# A helical minibinder against a Nostocales DUF2808 protein

The site on the DUF2808 domain-containing protein from Nostocales posed a problem of mixed chemistry. Its strands and a helical segment offered aromatic and aliphatic side chains, with acidic and polar groups close by. A binder had to cover the greasy surface while accommodating neighbours that are costly to shield from water.

Target sequence: MKPLLLLFSLLSFDSMMDCCHYLPRYFHSQPSSHLQSKAVNKKVMIKVSLLSQENKLPPLGIPPQARRDIGFATVFISLENHQMKNQTVIIKKIEVRNVSDRKLQSFSFQPKRIELKPLENSVIDIHLTNKIGYAGKDRVKAIITYQIGEEVNKIESEAVEVDRH

The starting binder had 67 residues and two helices: QERREERIQRQLNKLYKFMGEVMNSAQEEEEEEEEGELARLRRERLRRQLQEVRERFIRLLEERERQ

This is the structural model for those sequences.
Amino acid sequence: MKPLLLLFSLLSFDSMMDCCHYLPRYFHSQPSSHLQSKAVNKKVMIKVSLLSQENKLPPLGIPPQARRDIGFATVFISLENHQMKNQTVIIKKIEVRNVSDRKLQSFSFQPKRIELKPLENSVIDIHLTNKIGYAGKDRVKAIITYQIGEEVNKIESEAVEVDRH
Amino acid sequence: QERREERIQRQLNKLYKFMGEVMNSAQEEEEEEEEGELARLRRERLRRQLQEVRERFIRLLEERERQ
């Protein structure tokens, strides 16, 4: 009776992590490794993902708050240091743009410095908000400008739908 | 009619997909190098970082629903 519901509701992150090897098989079977030769491989591998949400509807029975956040962009950055030495990654800029017209969404970002030990993998979550939501109805992507050593590069997330309600 | 819990779970499912990709990449790197204590320690640290990311995201999602 209630003990079964408690066990189900306690489905933990640890259980999810233990089972992740089944899900990744689909991604593993389709690698793009040919584009990552040692001559063009970066000292640090970077991957980015964007989650996008817009919340224009306040809870029922409550007047809209004048200062509430409406637009949300969560950027996950995965870093893998493939060198046997310390590496410094500076995230200099994060832009969120419409796919079709490249129009910039109203988010601000403060640069962030990440230190990676030899062979270290790390994940960073960056949470951006605004008071006006997203312009347009198109899919969006994040464009991250980052620096490793003297080299400045850009990487784009996949395009995502804005989760609106 | 969608409930708060359903909206939160939808966002968490997207995070879980990302986490799976991160752990898969870490596992592929392990296959390319000899298994060792350092590789195990790096995986454990990564796992802890992902758990912290999840906990923080849950709190933020709950706060978004209270506005």

All structures and effects described here were predicted, and none was measured. Each mutant was compared with the parent sequence, meaning the best design up to that point.

## Polar positions on helix 1

Glu29Gln, in binder helix 1, outperformed the starting design in silico and was kept. The glutamate had hydrogen-bonded to target Asn121 but lay near target Glu80, another negative charge. Glutamine preserved the bond and rested against target His82. The neutral amide probably helped by removing the repulsion.

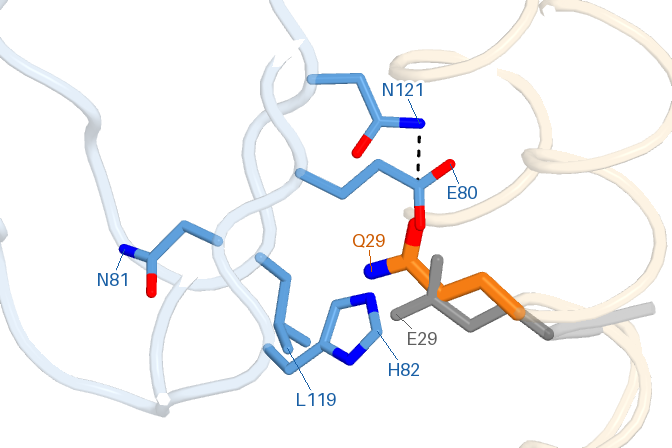
Glu29Gln, with the old side chain gray, the new one orange, and target residues including Glu80, His82 and Asn121 blue. Only one of the repeated predictions is pictured each time, with dashes for its possible hydrogen bonds; a bond that most other predictions lack is treated as absent in the text.

With Glu6Arg, early in helix 1, predicted binding was weaker, and the parent sequence stood. Neither side chain made a lasting contact with the target. Binder Met19 and Met23 lost their packing against target Phe13 and Met17, although nothing at the mutated position explained why.

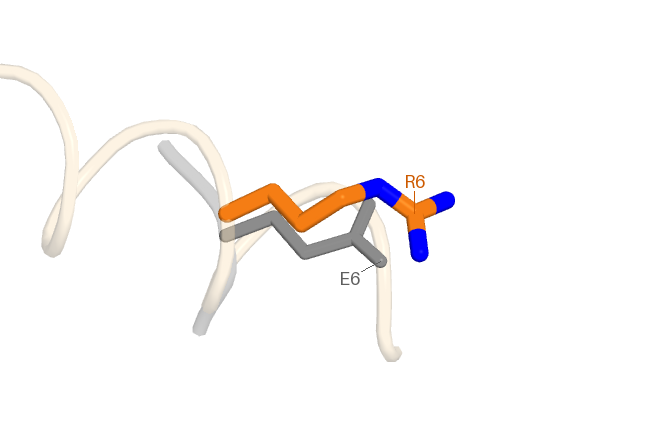
Glu6Arg, with no target residue near enough to draw.

The neighbouring mutation Arg7Ser underperformed in silico and was dropped. Arginine had lain against target His165, whereas serine hydrogen-bonded to target Asp163. Binder Glu62 reached target Leu5, but binder Phe57 left target Phe76. The new contacts apparently did not repay the lost packing.

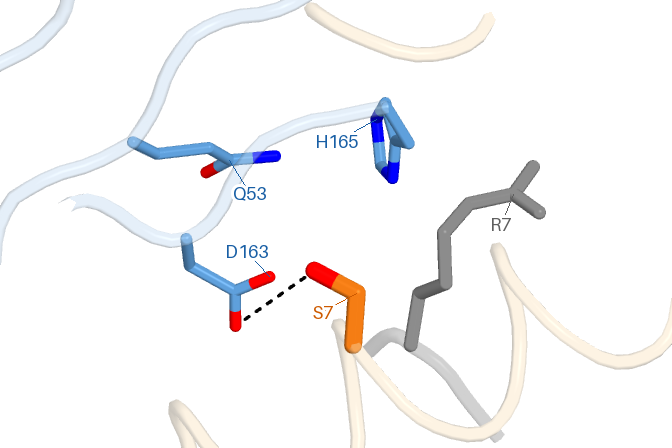
Arg7Ser beside target Gln53, Asp163 and His165.

## Both helices along the target's strands and flanks

Arg42Leu, in helix 2, left predicted binding about the same and was not adopted. Leucine still leaned on target Leu119 but could not replace arginine's hydrogen bond to that residue's backbone. Gains elsewhere, such as binder Gln49 meeting target Ser122, may have offset the loss.

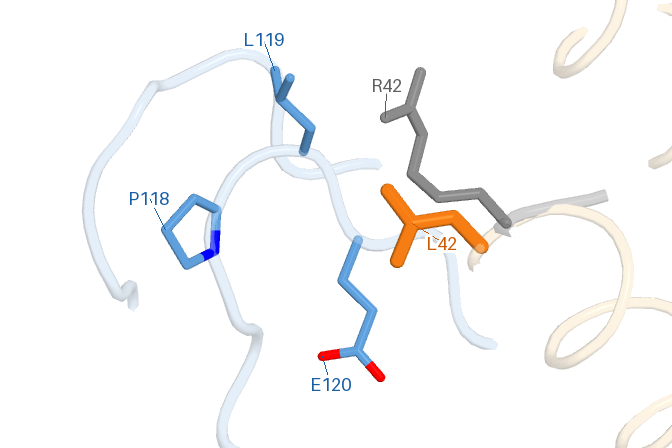
Arg42Leu near target Pro118, Leu119 and Glu120.

Gln11Met in helix 1 and Val53Ile in helix 2 together gave stronger predicted binding, and both entered the parent sequence. Methionine exchanged a hydrogen bond to target Asp163 for packing against target Leu51 and Asp163. Isoleucine kept valine's contacts with target Phe76 and Asp125 and also reached Val123. Fuller coverage of the nonpolar strand surface was a likely cause, though neither mutation was tested alone.

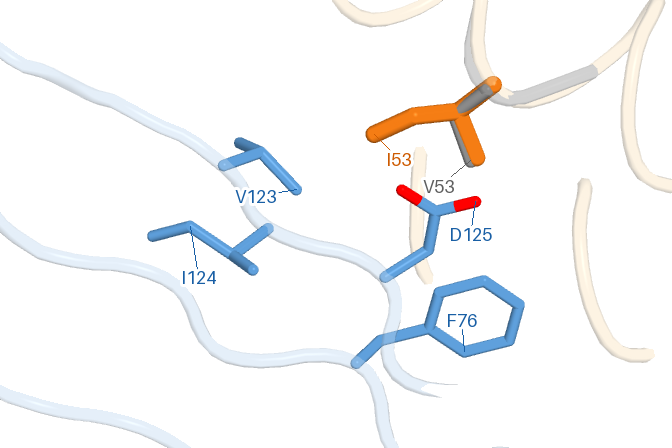
Val53Ile against target Phe76, Val123, Ile124 and Asp125.

The helix 2 mutant carrying Arg47Lys and Leu61Met underperformed in silico and was set aside. Lysine touched target Met17, where arginine had lacked a steady partner, and position 61 only grazed target Gln53 with either side chain. Packing also appeared elsewhere, so the contacts did not account for the decline.

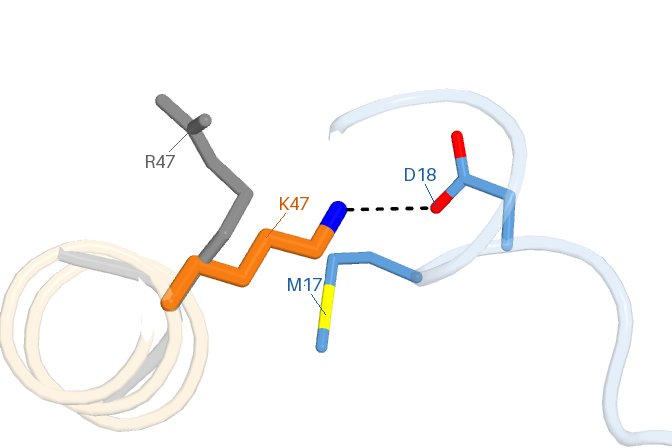
Arg47Lys near target Met17 and Asp18.

Combining Gln49His and Arg56His in helix 2 made no appreciable difference in silico, so neither was retained. His49 kept the hydrogen bond to the backbone of target Val123 but lost the one to Ser122. At position 56, a salt bridge with target Asp125 became a hydrogen bond. The binder shifted, and new packing, including binder Phe57 against target His127, may have compensated.

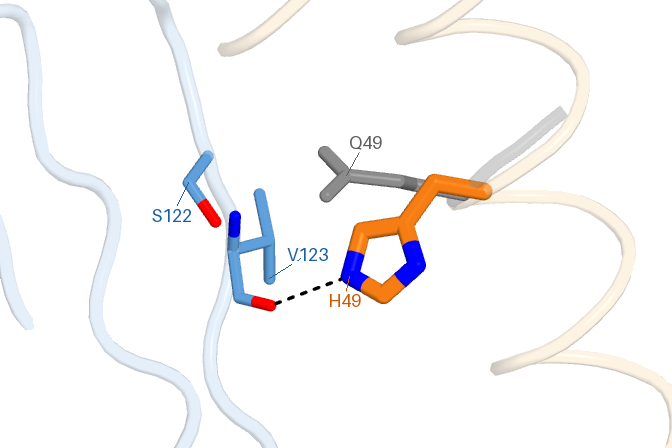
Gln49His beside target Ser122 and Val123.

## Helix 2 and the binder's periphery

Phe57Tyr, in helix 2, weakened predicted binding, and phenylalanine stayed. Both rings sat against target Leu51 and Thr74, but binder Met11 lost its hold on that leucine. The added hydroxyl found no hydrogen-bond partner on the target and may have disturbed the local packing.

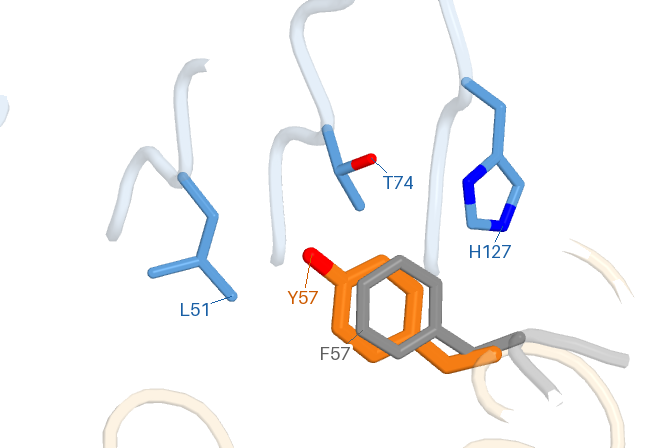
Phe57Tyr among target Leu51, Thr74 and His127.

A mutant pairing Glu35Gly, in the connecting loop, with Arg56Ala, in helix 2, outperformed the parent sequence in silico and replaced it. Position 35 had no steady target contact before or after, and alanine gave up the salt bridge with target Asp125. The binder resettled, bringing its Leu46 onto target Ser122 and its Phe57 onto target His127. A more flexible loop or a smaller side chain might have allowed a better fit, but their effects were not separated.

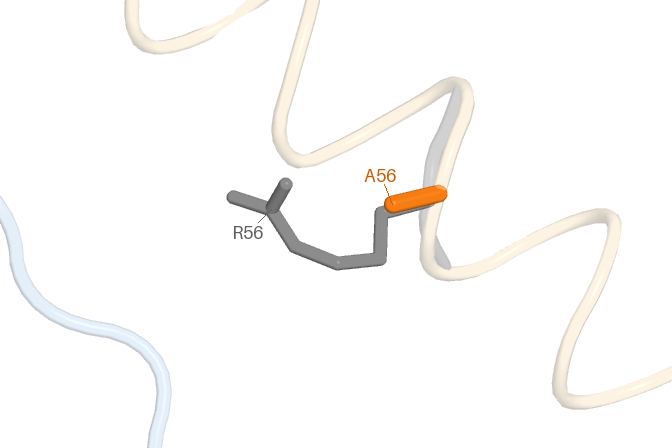
Arg56Ala, with no target residue within drawing distance.

When Glu6Arg was made in helix 1 of this parent sequence, predicted binding was essentially unchanged, and glutamate was retained. Position 6 again had no stable partner, although binder Glu5 met target Leu5 and binder Arg54 bonded to the backbone of target Ser9. The mutation's earlier cost thus seemed to depend on the surrounding sequence.

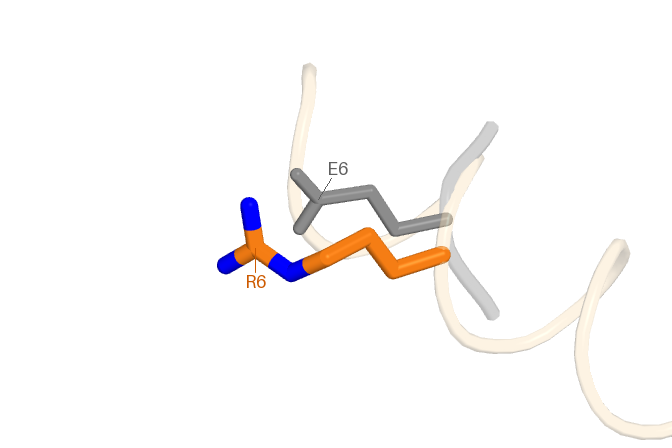
Glu6Arg, with no target residue close enough to appear.

Arg47Glu, a charge reversal in helix 2, performed on a par with the parent sequence in silico and was not carried forward. Arginine's packing against target Phe13 disappeared, the binder moved, and its Gln29 gained a hydrogen bond to target His82. The arginine contact appeared to be replaceable.

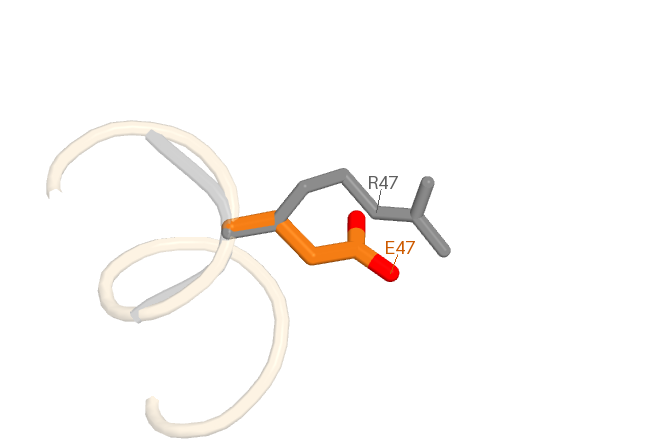
Arg47Glu, without any target residue in drawing range.

## The aromatic patch and its polar borders

Glu6Arg together with Ala26Leu, both in helix 1, made predicted binding far weaker, and the mutant was discarded. Alanine had just brushed target Asn121, while the mutant could not be placed reliably on the target. Because Glu6Arg alone had been neutral in this parent sequence, suspicion fell on the leucine, which may have been too bulky for the gap.

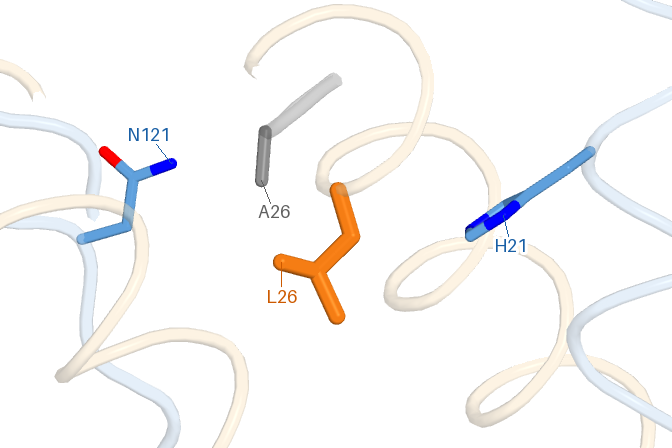
Ala26Leu near target His21 and Asn121.

For Glu52Arg with Phe57Tyr, both in helix 2, predicted binding held roughly level, and the parent sequence remained. Position 52 made no persistent target contact with either charge. Tyrosine kept target Leu51 and Thr74 but lost phenylalanine's contacts with Phe76 and His127. The contacts did not reveal why that loss was tolerated.

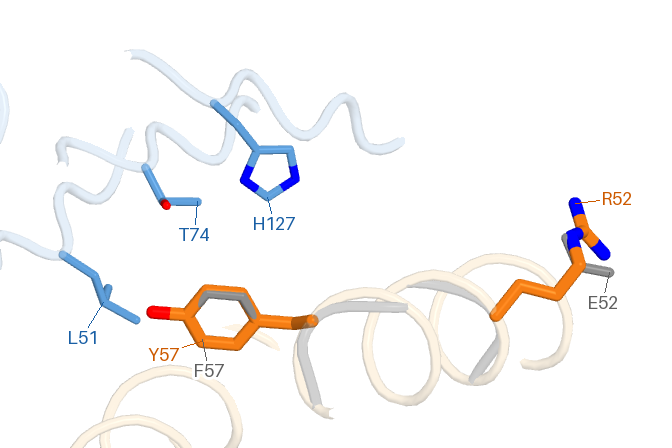
Phe57Tyr and Glu52Arg, shown with target Leu51, Thr74 and His127.

Phe18Gln, in the middle of helix 1, underperformed by a wide margin in silico and was rejected. The phenyl ring had spanned target Ser49, Phe76, Ser78 and Val123, and with glutamine no dependable bound arrangement emerged. The ring probably served as an anchor whose broad nonpolar face a flexible amide could not replace.

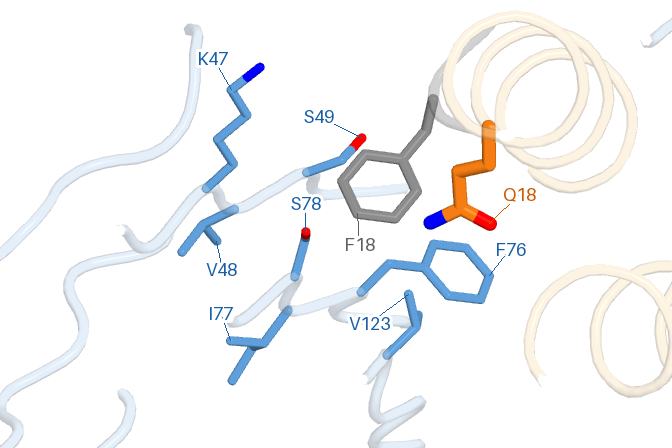
Phe18Gln amid target residues including Ser49, Phe76, Ser78 and Val123.

Ala26Lys in helix 1 and Arg64Ile in helix 2 gave much weaker predicted binding, and neither was kept. Lysine only skimmed target Asn121, as alanine had, along with Glu80. Isoleucine retained the backbone hydrogen bond to target Asn55 and packing against Phe72, but lost arginine's bonds to target Gln53 and Thr74. As the binder shifted, its Arg42 also lost the bond to target Leu119. Crowding at position 26, lost polar bonds at 64, or both could have been responsible.

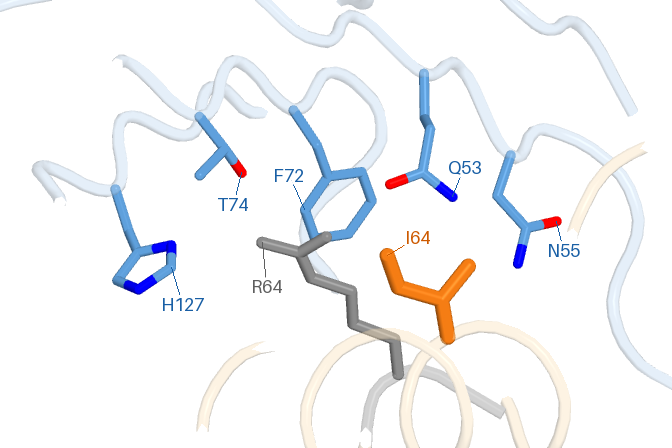
Arg64Ile beside target Gln53, Asn55, Phe72 and Thr74.

The mutant with Arg10Lys in helix 1 and Phe57Tyr in helix 2 greatly underperformed in silico and was not adopted. Lysine preserved the salt bridge with target Asp163, while tyrosine kept target Leu51, Thr74 and Phe76 but lost His127. The binder moved and gained contacts elsewhere. These modest changes did not explain so large a decline, and neither mutation could be blamed alone.

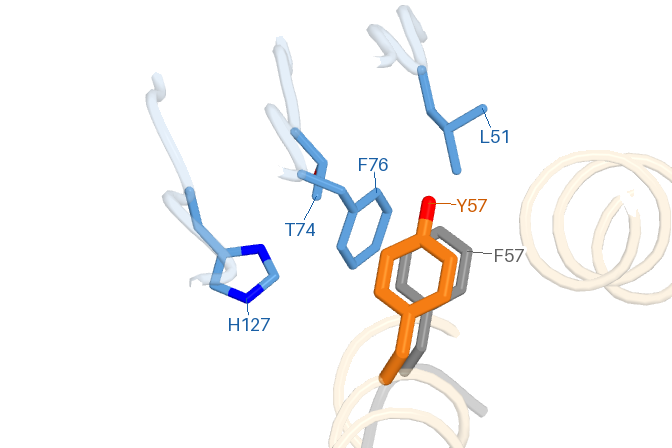
Phe57Tyr with target Leu51, Thr74, Phe76 and His127.

## The whole interface

The best design carried Gln11Met, Glu29Gln, Glu35Gly, Val53Ile and Arg56Ala. It far outperformed the starting binder in silico, and its interface was modelled with confidence.

Final sequence: QERREERIQRMLNKLYKFMGEVMNSAQEQEEEEEGGELARLRRERLRRQLQEIREAFIRLLEERERQ

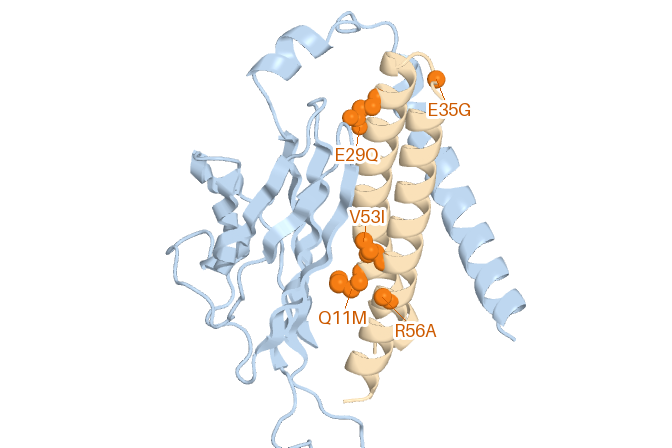
The final complex, with the target pale blue, the binder pale orange and the side chains that differ from the start as orange spheres.

The predictions favored nonpolar coverage of target Leu51, Phe76 and Val123. Binder Phe18 had the clearest support, Met11 and Ile53 helped as a pair, and tyrosine never improved on Phe57. Binder Met19, Met23 and Leu50 covered the target's helical Phe13 and Met17, though these positions were never varied.

Around that core, the predictions favored a neutral amide at binder position 29 beside target Glu80, and arginine over serine at position 7. Paired mutations gave more tentative support to a small residue at 26, arginines at 10 and 64, and Gly35 with Ala56. The salt bridge to target Asp125 was dispensable, and mutants with charge reversals at the binder's periphery brought no gain. The main changes to avoid were a polar replacement for Phe18 and, less certainly, added bulk at 26 or the loss of side-chain hydrogen bonding at 64.